The starting design is an antibody Fv, a paired heavy and light variable domain, directed at a DXP reductoisomerase C-terminal domain-containing protein.

Target: MRLAKEAGSSGCCLPAVYNAANEECVAAFVAGRLPFLGMVETLERVLDEAPDFDEPGTVEDVLAAETWARSHAQRIIGEGA

Starting design: VH: DVQLQESGPSLVKPSQTLSLTCSVTGDSVGERGWSWIRKFPGNRLEYMGYVDVDGTTNYNPSLKSRISITRDTSKNQYYLDLNSVTTEDTATYYCANFLLYYWGQGTLVTVSA VL: DIVLTQSPATLSVTPGNSVSLSCRASQSIQYDLHWYQQKSHESPRLLIKYVTVRDSGIPSRFRGRGRGTRFRLSINSVETEDFGMYFCQQDGRLPYTFGGGTKLEIK

Modelled complex:
């Protein structure tokens, strides 16, 4: 809840980044590959390491941010954060 | 805080297997994913592959039939084995974390008759 | 494989001047581009993650920009400790690849 509120207040791509990364964390948690505290840590790292996305003027800009978020979450999970 | 240190032979003969160890302090090898990278003479870097936290490996296709990356949690080490080496495998070898955020010091391995 | 082409191969600069290094990807890697510095006899040092995010302890004179296939690293007011090799690296597609490097040297 707190991380979702921070994403919504920080910029126009950050809610999409949060949601996309969270979907990857949930999938890993359900698969037994990521403990619950690891989900929080992964989400924090994704948000902390998000590039300066271009201001979203199109659906394509939001989709690019989501693609980045999923890929980065998967890499952090693979590292074992 | 986390430190990585490569070790192994500095000279390997062609056709032999190059075997390197990365010793990890400040973190648990079994709880993380890890990578190997090498730097050839002339400053060309090559990503060799990883082992992820689940033990799943992914290798550069240029090396797939020759490379193996493994972990030993009891010794807190992970390893690179590269089979059938040639002089073209002469390089400085680095261990690093999965994301390449921190690296070992590197070890030069020369492949020469 | 994604080919990362860095230019120029060598860049000579007088300390105090600013420089810009280029990295081009053969296919789009979106934001999955990182910059490393390597000085003689040292390991690569992460400078910038994901195009624009400076790693902890990296001076603000290092700035990255770009998206897709075209990326640049800027160093404002180059200092003597900045001389060395600079590499871009992508992790958007396997196998991960590095650029050929730019040597930054004193003029």
């Amino acid at each position: 809840m707190r991380l979702a509120k921070e994403a919504g207040s920080s910029g126009c791509c950050l809610p999409a980044v949060y949601n996309a990364a969270n979907e990857e964390c949930v999938a890993a948690f359900v698969a037994g590959r990521l403990p619950f505290l690891g989900m929080v840590e992964t989400l924090e790292r994704v948000l902390d390491e998000a590039p300066d996305f271009d201001e979203p003027g199109t659906v394509e800009d939001v989709l690019a941010a989501e693609t980045w978020a999923r890929s980065h979450a998967q890499r952090i999970i693979g590292e074992g954060a | 805080d986390v430190q990585l240190q490569e070790s192994g032979p500095s000279l390997v003969k062609p056709s032999q297997t190059l075997s390197l160890t990365c010793s990890v302090t400040g973190d648990s090898v079994g709880e993380r994913g890890w990578s190997w990278i090498r730097k050839f003479p002339g400053n060309r870097l090559e990503y060799m592959g990883y082992v992820d936290v689940d033990g799943t490996t992914n290798y550069n296709p240029s090396l797939k039939s020759r490379i193996s990356i493994t972990r030993d949690t009891s010794k807190n080490q992970y390893y690179l084995d590269l089979n059938s080496v040639t002089t073209e495998d002469t390089a400085t070898y680095y261990c690093a974390n999965f994301l390449l955020y921190y690296w070992g010091q590197g070890t030069l391995v020369t492949v020469s008759a | 494989d994604i080919v990362l082409t860095q230019s120029p191969a060598t860049l000579s600069v007088t300390p105090g001047n600013s420089v810009s290094l280029s990295c081009r990807a053969s296919q789009s890697i979106q934001y999955d581009l990182h910059w490393y510095q390597q000085k003689s006899h040292e390991s690569p040092r992460l400078l910038i993650k994901y195009v624009t995010v400076r790693d902890s302890g990296i001076p603000s004179r290092f700035r990255g920009r770009g998206r897709g296939t075209r990326f640049r690293l800027s160093i404002n007011s180059v200092e003597t400790e900045d001389f060395g090799m600079y590499f871009c690296q992508q992790d958007g597609r396997l196998p991960y690849t590095f650029g050929g490097g730019t040597k930054l040297e004193i003029k």

All structures and binding effects described here come from computational prediction, with no laboratory measurement. Numbering is sequential along each chain, and residues marked heavy or light are the antibody's.

The heavy chain sits mainly against the end of the target's last helix, from Arg75 to Glu79, and the short tail beyond it. The light chain covers the target's Glu49, the loop from Pro51 to Asp54, and the helical residues Trp68, His72 and Arg75. Each variant is compared with the working design, the best one so far.

Does the light Y31M variant enhance binding?

Result: No, predicted binding is far weaker. Light Tyr31, in CDR-L1, rests against the target's Pro51 and Phe53, and with methionine no reliable complex is modelled. A flexible chain probably cannot replace a flat ring against these two cyclic side chains.

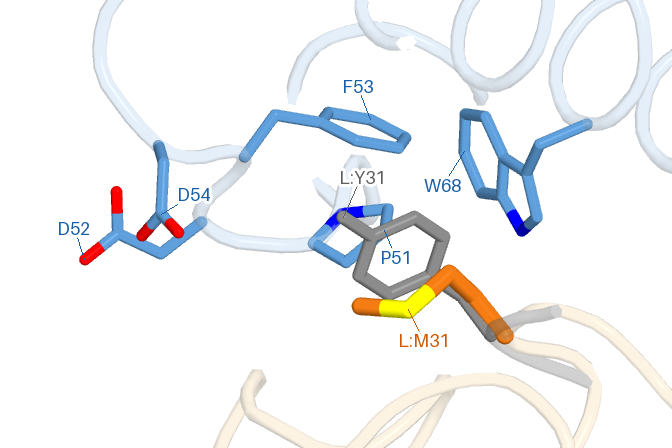
Light Y31M near target Pro51, Phe53 and Trp68, with the old side chain gray, the new one orange and target residues blue. Here and below, any dashes link polar atoms that lie close in one sampled model; the description keeps to bonds found in a majority of the models.

Do light Q30R and light D91Y together affect binding?

Result: They seem to: predicted binding falls sharply. Light Gln30 only grazes the target's Ala64, whereas light Asp91, in CDR-L3, forms a salt bridge with target Arg75. The variant has no dependable pose. Tyrosine may crowd Arg75, but the two mutations cannot be judged separately.

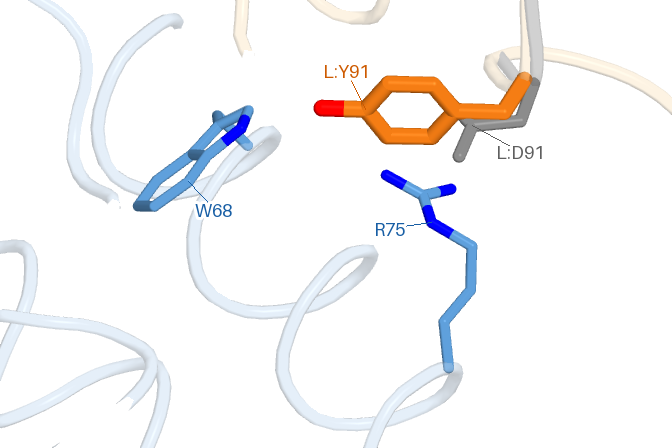
Light D91Y near target Trp68 and Arg75, with the variant laid onto the earlier design's pose.

Is heavy L99W likely to make the antibody stickier?

Result: Yes, it is predicted to be stickier. In CDR-H3, heavy Leu99 lies against the target's Arg75 and Glu79. Tryptophan spans target Arg45, His72, Arg75, Ile76 and Ala81 and hydrogen-bonds to the backbone of the tail. Heavy Tyr101 and light Tyr96 gain hydrogen bonds to target Arg45 and Arg75 respectively, while heavy Arg32, Gly33 and Asp52 lose contacts around the helix end. The broad indole ring apparently fills space that leucine leaves open. This variant becomes the working design.

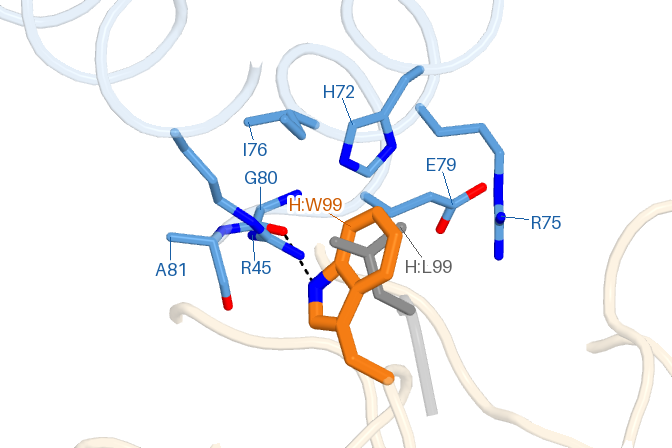
Heavy L99W among target Arg45, His72, Arg75, Ile76 and Glu79 to Ala81.

Should we worry about what heavy W99A does to binding?

Result: Yes, binding is predicted to worsen greatly. Alanine's methyl group cannot span the surface that heavy Trp99 covers, from target Arg45 to Ile76, and no convincing complex forms. The position seems to need bulk.

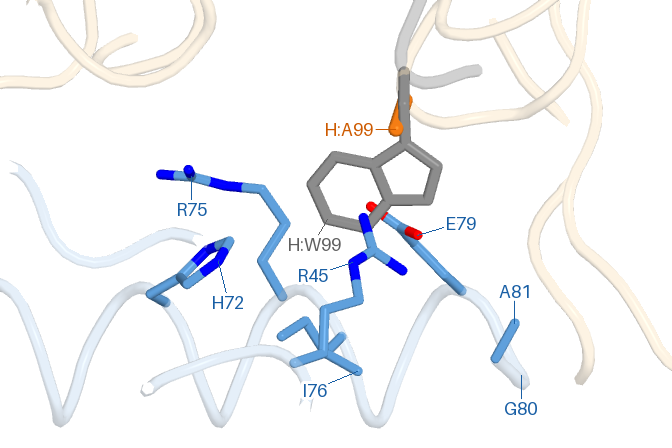
Heavy W99A among target Arg45, His72, Arg75, Ile76 and Glu79 to Ala81.

Is light Y50V worth synthesizing for tighter binding?

Result: No, it is expected to bind far worse. Light Tyr50, in CDR-L2, packs against the target's Glu49, Pro51, Trp68 and His72 and hydrogen-bonds to the histidine. Valine yields no trustworthy pose, probably because it is too short to bridge the loop and the helix.

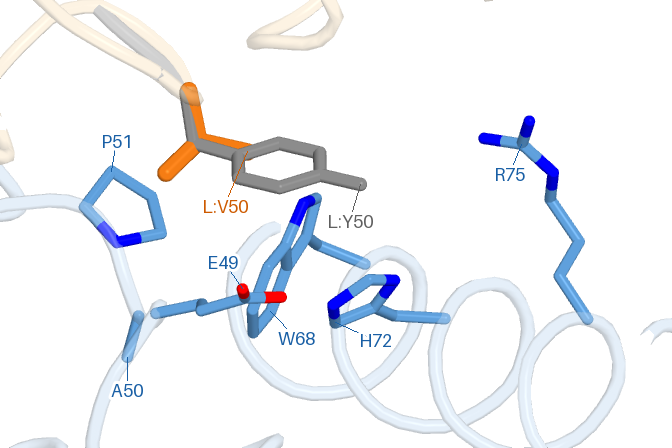
Light Y50V near target Glu49, Pro51, Trp68 and His72, with the variant laid onto the earlier design's pose.

Does the heavy F98K variant enhance binding?

Result: No, predicted binding drops steeply. Heavy Phe98, in CDR-H3, lies against the target's Arg75 and Glu79, and with lysine the complex cannot be placed reliably. Lysine could in principle pair with the glutamate, but losing the ring and putting a positive charge near the arginine probably cost more.

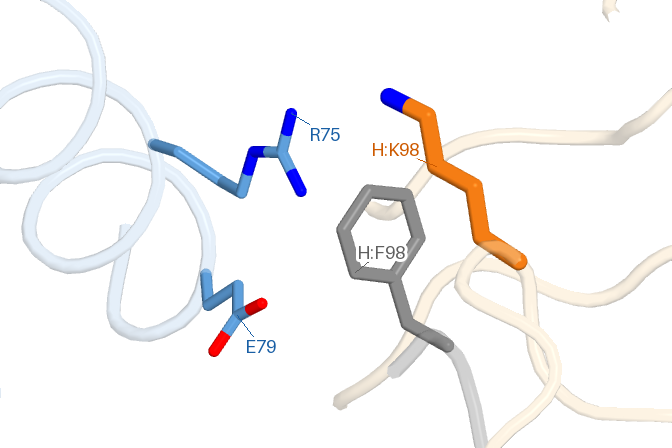
Heavy F98K beside target Arg75 and Glu79.

Do heavy R32K and heavy W99L together affect binding?

Result: They seem to: modelled binding weakens. Heavy Arg32 only brushes the target's Glu79 and Ala81, while lysine packs against Gly80. Leucine at heavy 99 retreats to target Arg75 and Glu79, and heavy Tyr101 loses its bond to target Arg45. Backbone hydrogen bonds to the helix end return but do not compensate. Losing tryptophan is the likely cause, given the earlier comparison with leucine, though lysine may contribute.

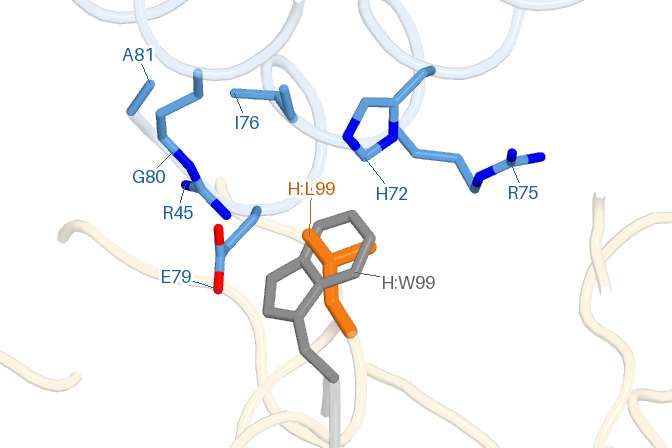
Heavy W99L among target Arg45, His72, Arg75, Ile76 and Glu79 to Ala81.

Is light Y50P likely to make the antibody stickier?

Result: No, it is predicted to be much less sticky. Proline removes the aromatic ring lying against target Pro51, Trp68 and His72, and no credible pose remains. Its constrained backbone may also distort CDR-L2.

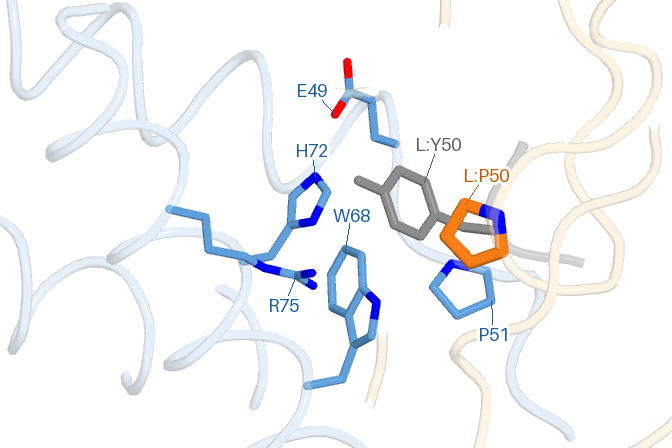
Light Y50P near target Glu49, Pro51, Trp68 and His72.

Should we worry about what light Y50F does to binding?

Result: No, it is predicted to enhance binding. Phenylalanine gives up the hydrogen bond to target His72 but keeps the packing against Glu49, Pro51, Trp68 and His72. Set beside valine and proline, this suggests that the ring is what matters. The hydroxyl may cost more to pull out of water than its bond repays. Light Phe50 joins heavy Trp99 in the working design.

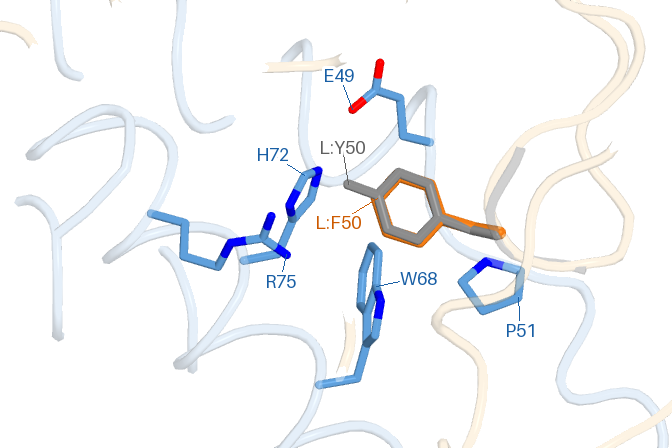
Light Y50F near target Glu49, Pro51, Trp68 and His72.

Is a variant with light D32E and light F50Y worth synthesizing for tighter binding?

Result: No, it is expected to bind worse. Light Asp32 hardly reaches the target's Trp68, whereas the longer glutamate hydrogen-bonds to it. Tyrosine at light 50 packs as phenylalanine does, this time with no hydrogen bond to the target. Heavy Trp99 gains bonds to the target's tail, but heavy Gly33 loses its bond to target Glu79, and heavy Asp52 comes close to that like charge. The loss fits the preference for phenylalanine, although the glutamate's share is unknown.

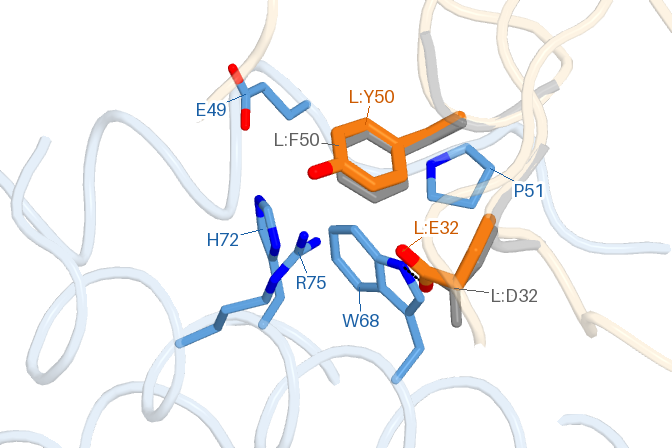
Light F50Y and light D32E near target Glu49, Pro51, Trp68, His72 and Arg75.

Does the variant with heavy G33S and light V53T enhance binding?

Result: Yes, predicted binding improves. Serine at heavy 33, in CDR-H1, keeps glycine's backbone hydrogen bond to target Glu79 and adds packing against it. Threonine at light 53, in CDR-L2, packs on target Glu49 as valine does and adds hydrogen bonds to the backbone of Glu49 and Ala50. Similar in shape to valine, it offers a hydroxyl where the target's helix gives way to a loop. Either mutation or both could be responsible, and both enter the working design.

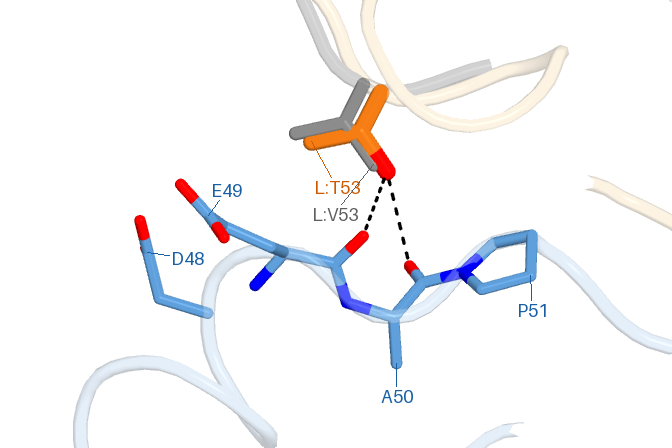
Light V53T beside target Asp48, Glu49, Ala50 and Pro51.

Does heavy F98Y affect binding?

Result: It does not appear to in the prediction. Tyrosine keeps the packing on target Arg75 and adds a hydrogen bond to it, but loses the packing on Glu79. The changes may cancel, and heavy Phe98 stays.

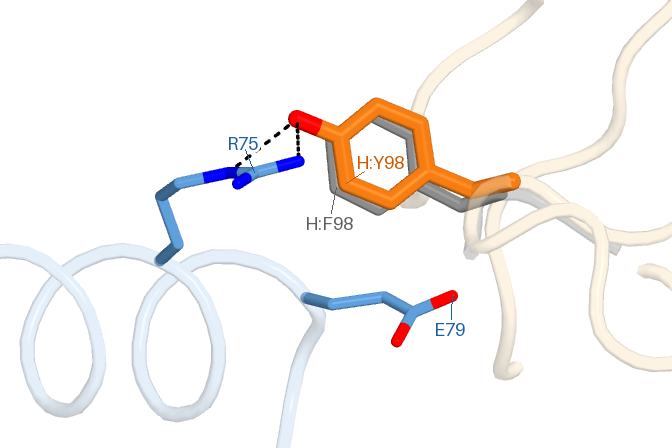
Heavy F98Y beside target Arg75 and Glu79.

Is light D91S likely to make the antibody stickier?

Result: No, predicted binding is about the same. The salt bridge to target Arg75 gives way to a backbone hydrogen bond, and heavy Phe98 and light Tyr96 lose their contacts with that arginine. The contacts do not explain why this costs so little, but the charge seems dispensable here. The working design keeps aspartate.

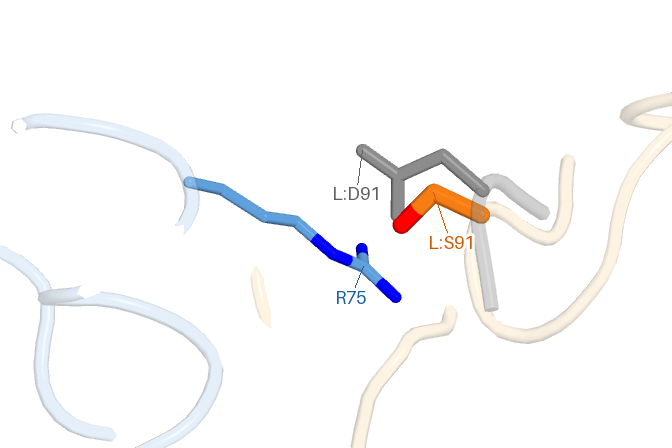
Light D91S beside target Arg75.

Should we worry about what heavy D52N and light D91S together do to binding?

Result: No, they are predicted to leave it much as it is. Heavy Asp52, in CDR-H2, skims the target's Gly78, while the neutral asparagine packs on Ala81. Light Ser91 again trades the salt bridge for a backbone bond. Removing a negative charge near the target's acidic helix end brings no evident gain, and neither mutation is kept.

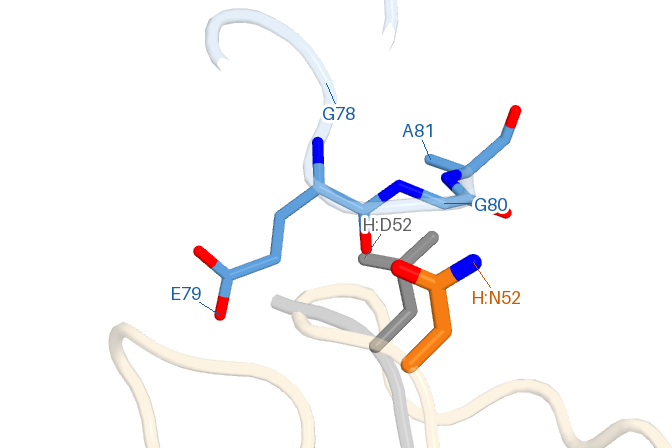
Heavy D52N near target Gly78, Glu79, Gly80 and Ala81.

Is a variant with heavy F98Y and light D91S worth synthesizing for tighter binding?

Result: Probably not, as computed binding looks unchanged. Heavy Tyr98 now packs only on target Glu79, and light Ser91 makes just marginal contact with Arg75. Both loosen their hold on the arginine without a clear penalty, suggesting that the rest of the interface bears the load.

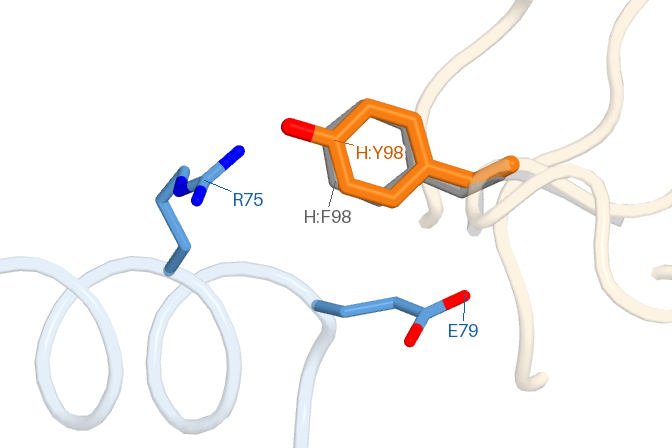
Heavy F98Y beside target Arg75 and Glu79.

Does the heavy E31Y variant enhance binding?

Result: No, predicted binding is essentially unaltered. Heavy Glu31 lies at the rim, just grazing target Glu79 and Gly80, and tyrosine only grazes Glu79. A ring presumably adds little without a surface to rest on, so glutamate stays.

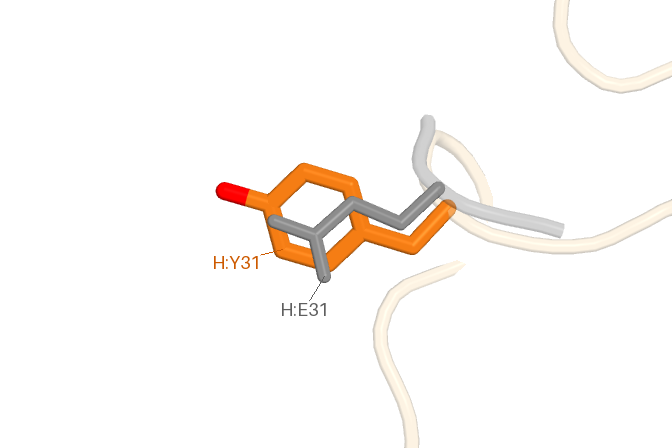
Heavy E31Y, with no target residue close enough to be drawn.

Does heavy F98W affect binding?

Result: Not appreciably, by prediction. Tryptophan packs on the same target residues as phenylalanine, Arg75 and Glu79. Unlike at heavy 99, the larger ring finds no new partners, and it is not adopted.

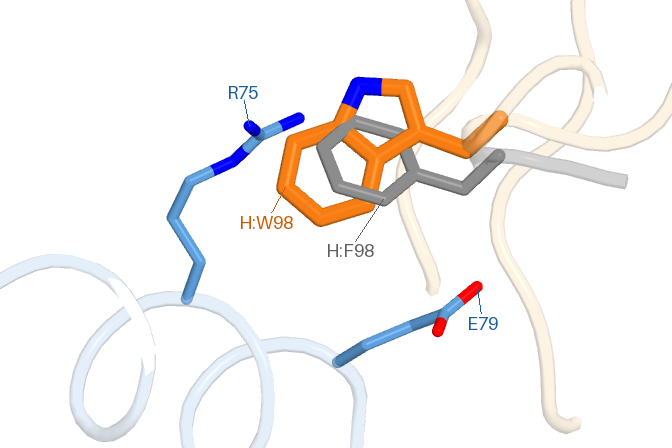
Heavy F98W beside target Arg75 and Glu79.

The best design overall carries heavy G33S and L99W with light Y50F and V53T. It has a confidently modelled interface and is predicted to bind far better than the starting design.

Final design: VH: DVQLQESGPSLVKPSQTLSLTCSVTGDSVGERSWSWIRKFPGNRLEYMGYVDVDGTTNYNPSLKSRISITRDTSKNQYYLDLNSVTTEDTATYYCANFWLYYWGQGTLVTVSA VL: DIVLTQSPATLSVTPGNSVSLSCRASQSIQYDLHWYQQKSHESPRLLIKFVTTRDSGIPSRFRGRGRGTRFRLSINSVETEDFGMYFCQQDGRLPYTFGGGTKLEIK

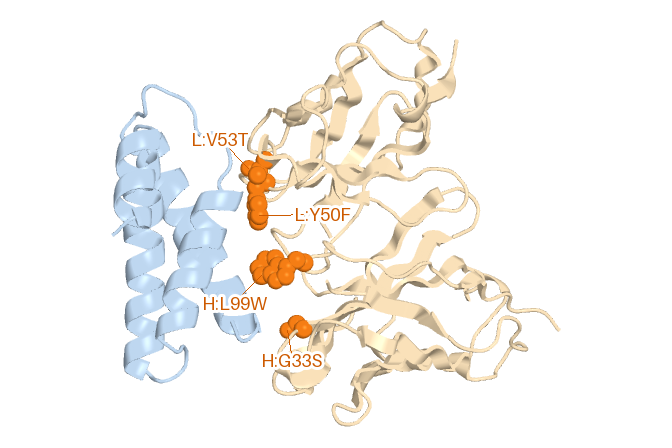
The whole final complex, with the target pale blue, the antibody pale orange and the side chains that differ from the start as orange spheres.

Against this target, the predictions favor aromatic rings at four positions. Heavy 99 does best with tryptophan, which in the final design spans the target's Arg45, His72, Arg75, Ile76 and Glu79. Light 50 prefers phenylalanine to tyrosine against target Pro51, Trp68 and His72. Light 31 favors its tyrosine over methionine against target Pro51 and Phe53. Heavy 98 accepts phenylalanine, tyrosine or tryptophan beside target Arg75 and Glu79.

Around these rings, the predictions favor small hydroxyl side chains at heavy 33 and light 53, tested only as a pair. Light Lys49 and Arg67 form salt bridges with the target's Glu49 and Asp61, though neither is varied. Light 91 accepts aspartate or serine, and the changes tried at heavy 31 and 52 offer little. They argue against shrinking heavy 99, removing the ring at light 31 or 50, placing lysine at heavy 98, and combining light Arg30 with light Tyr91.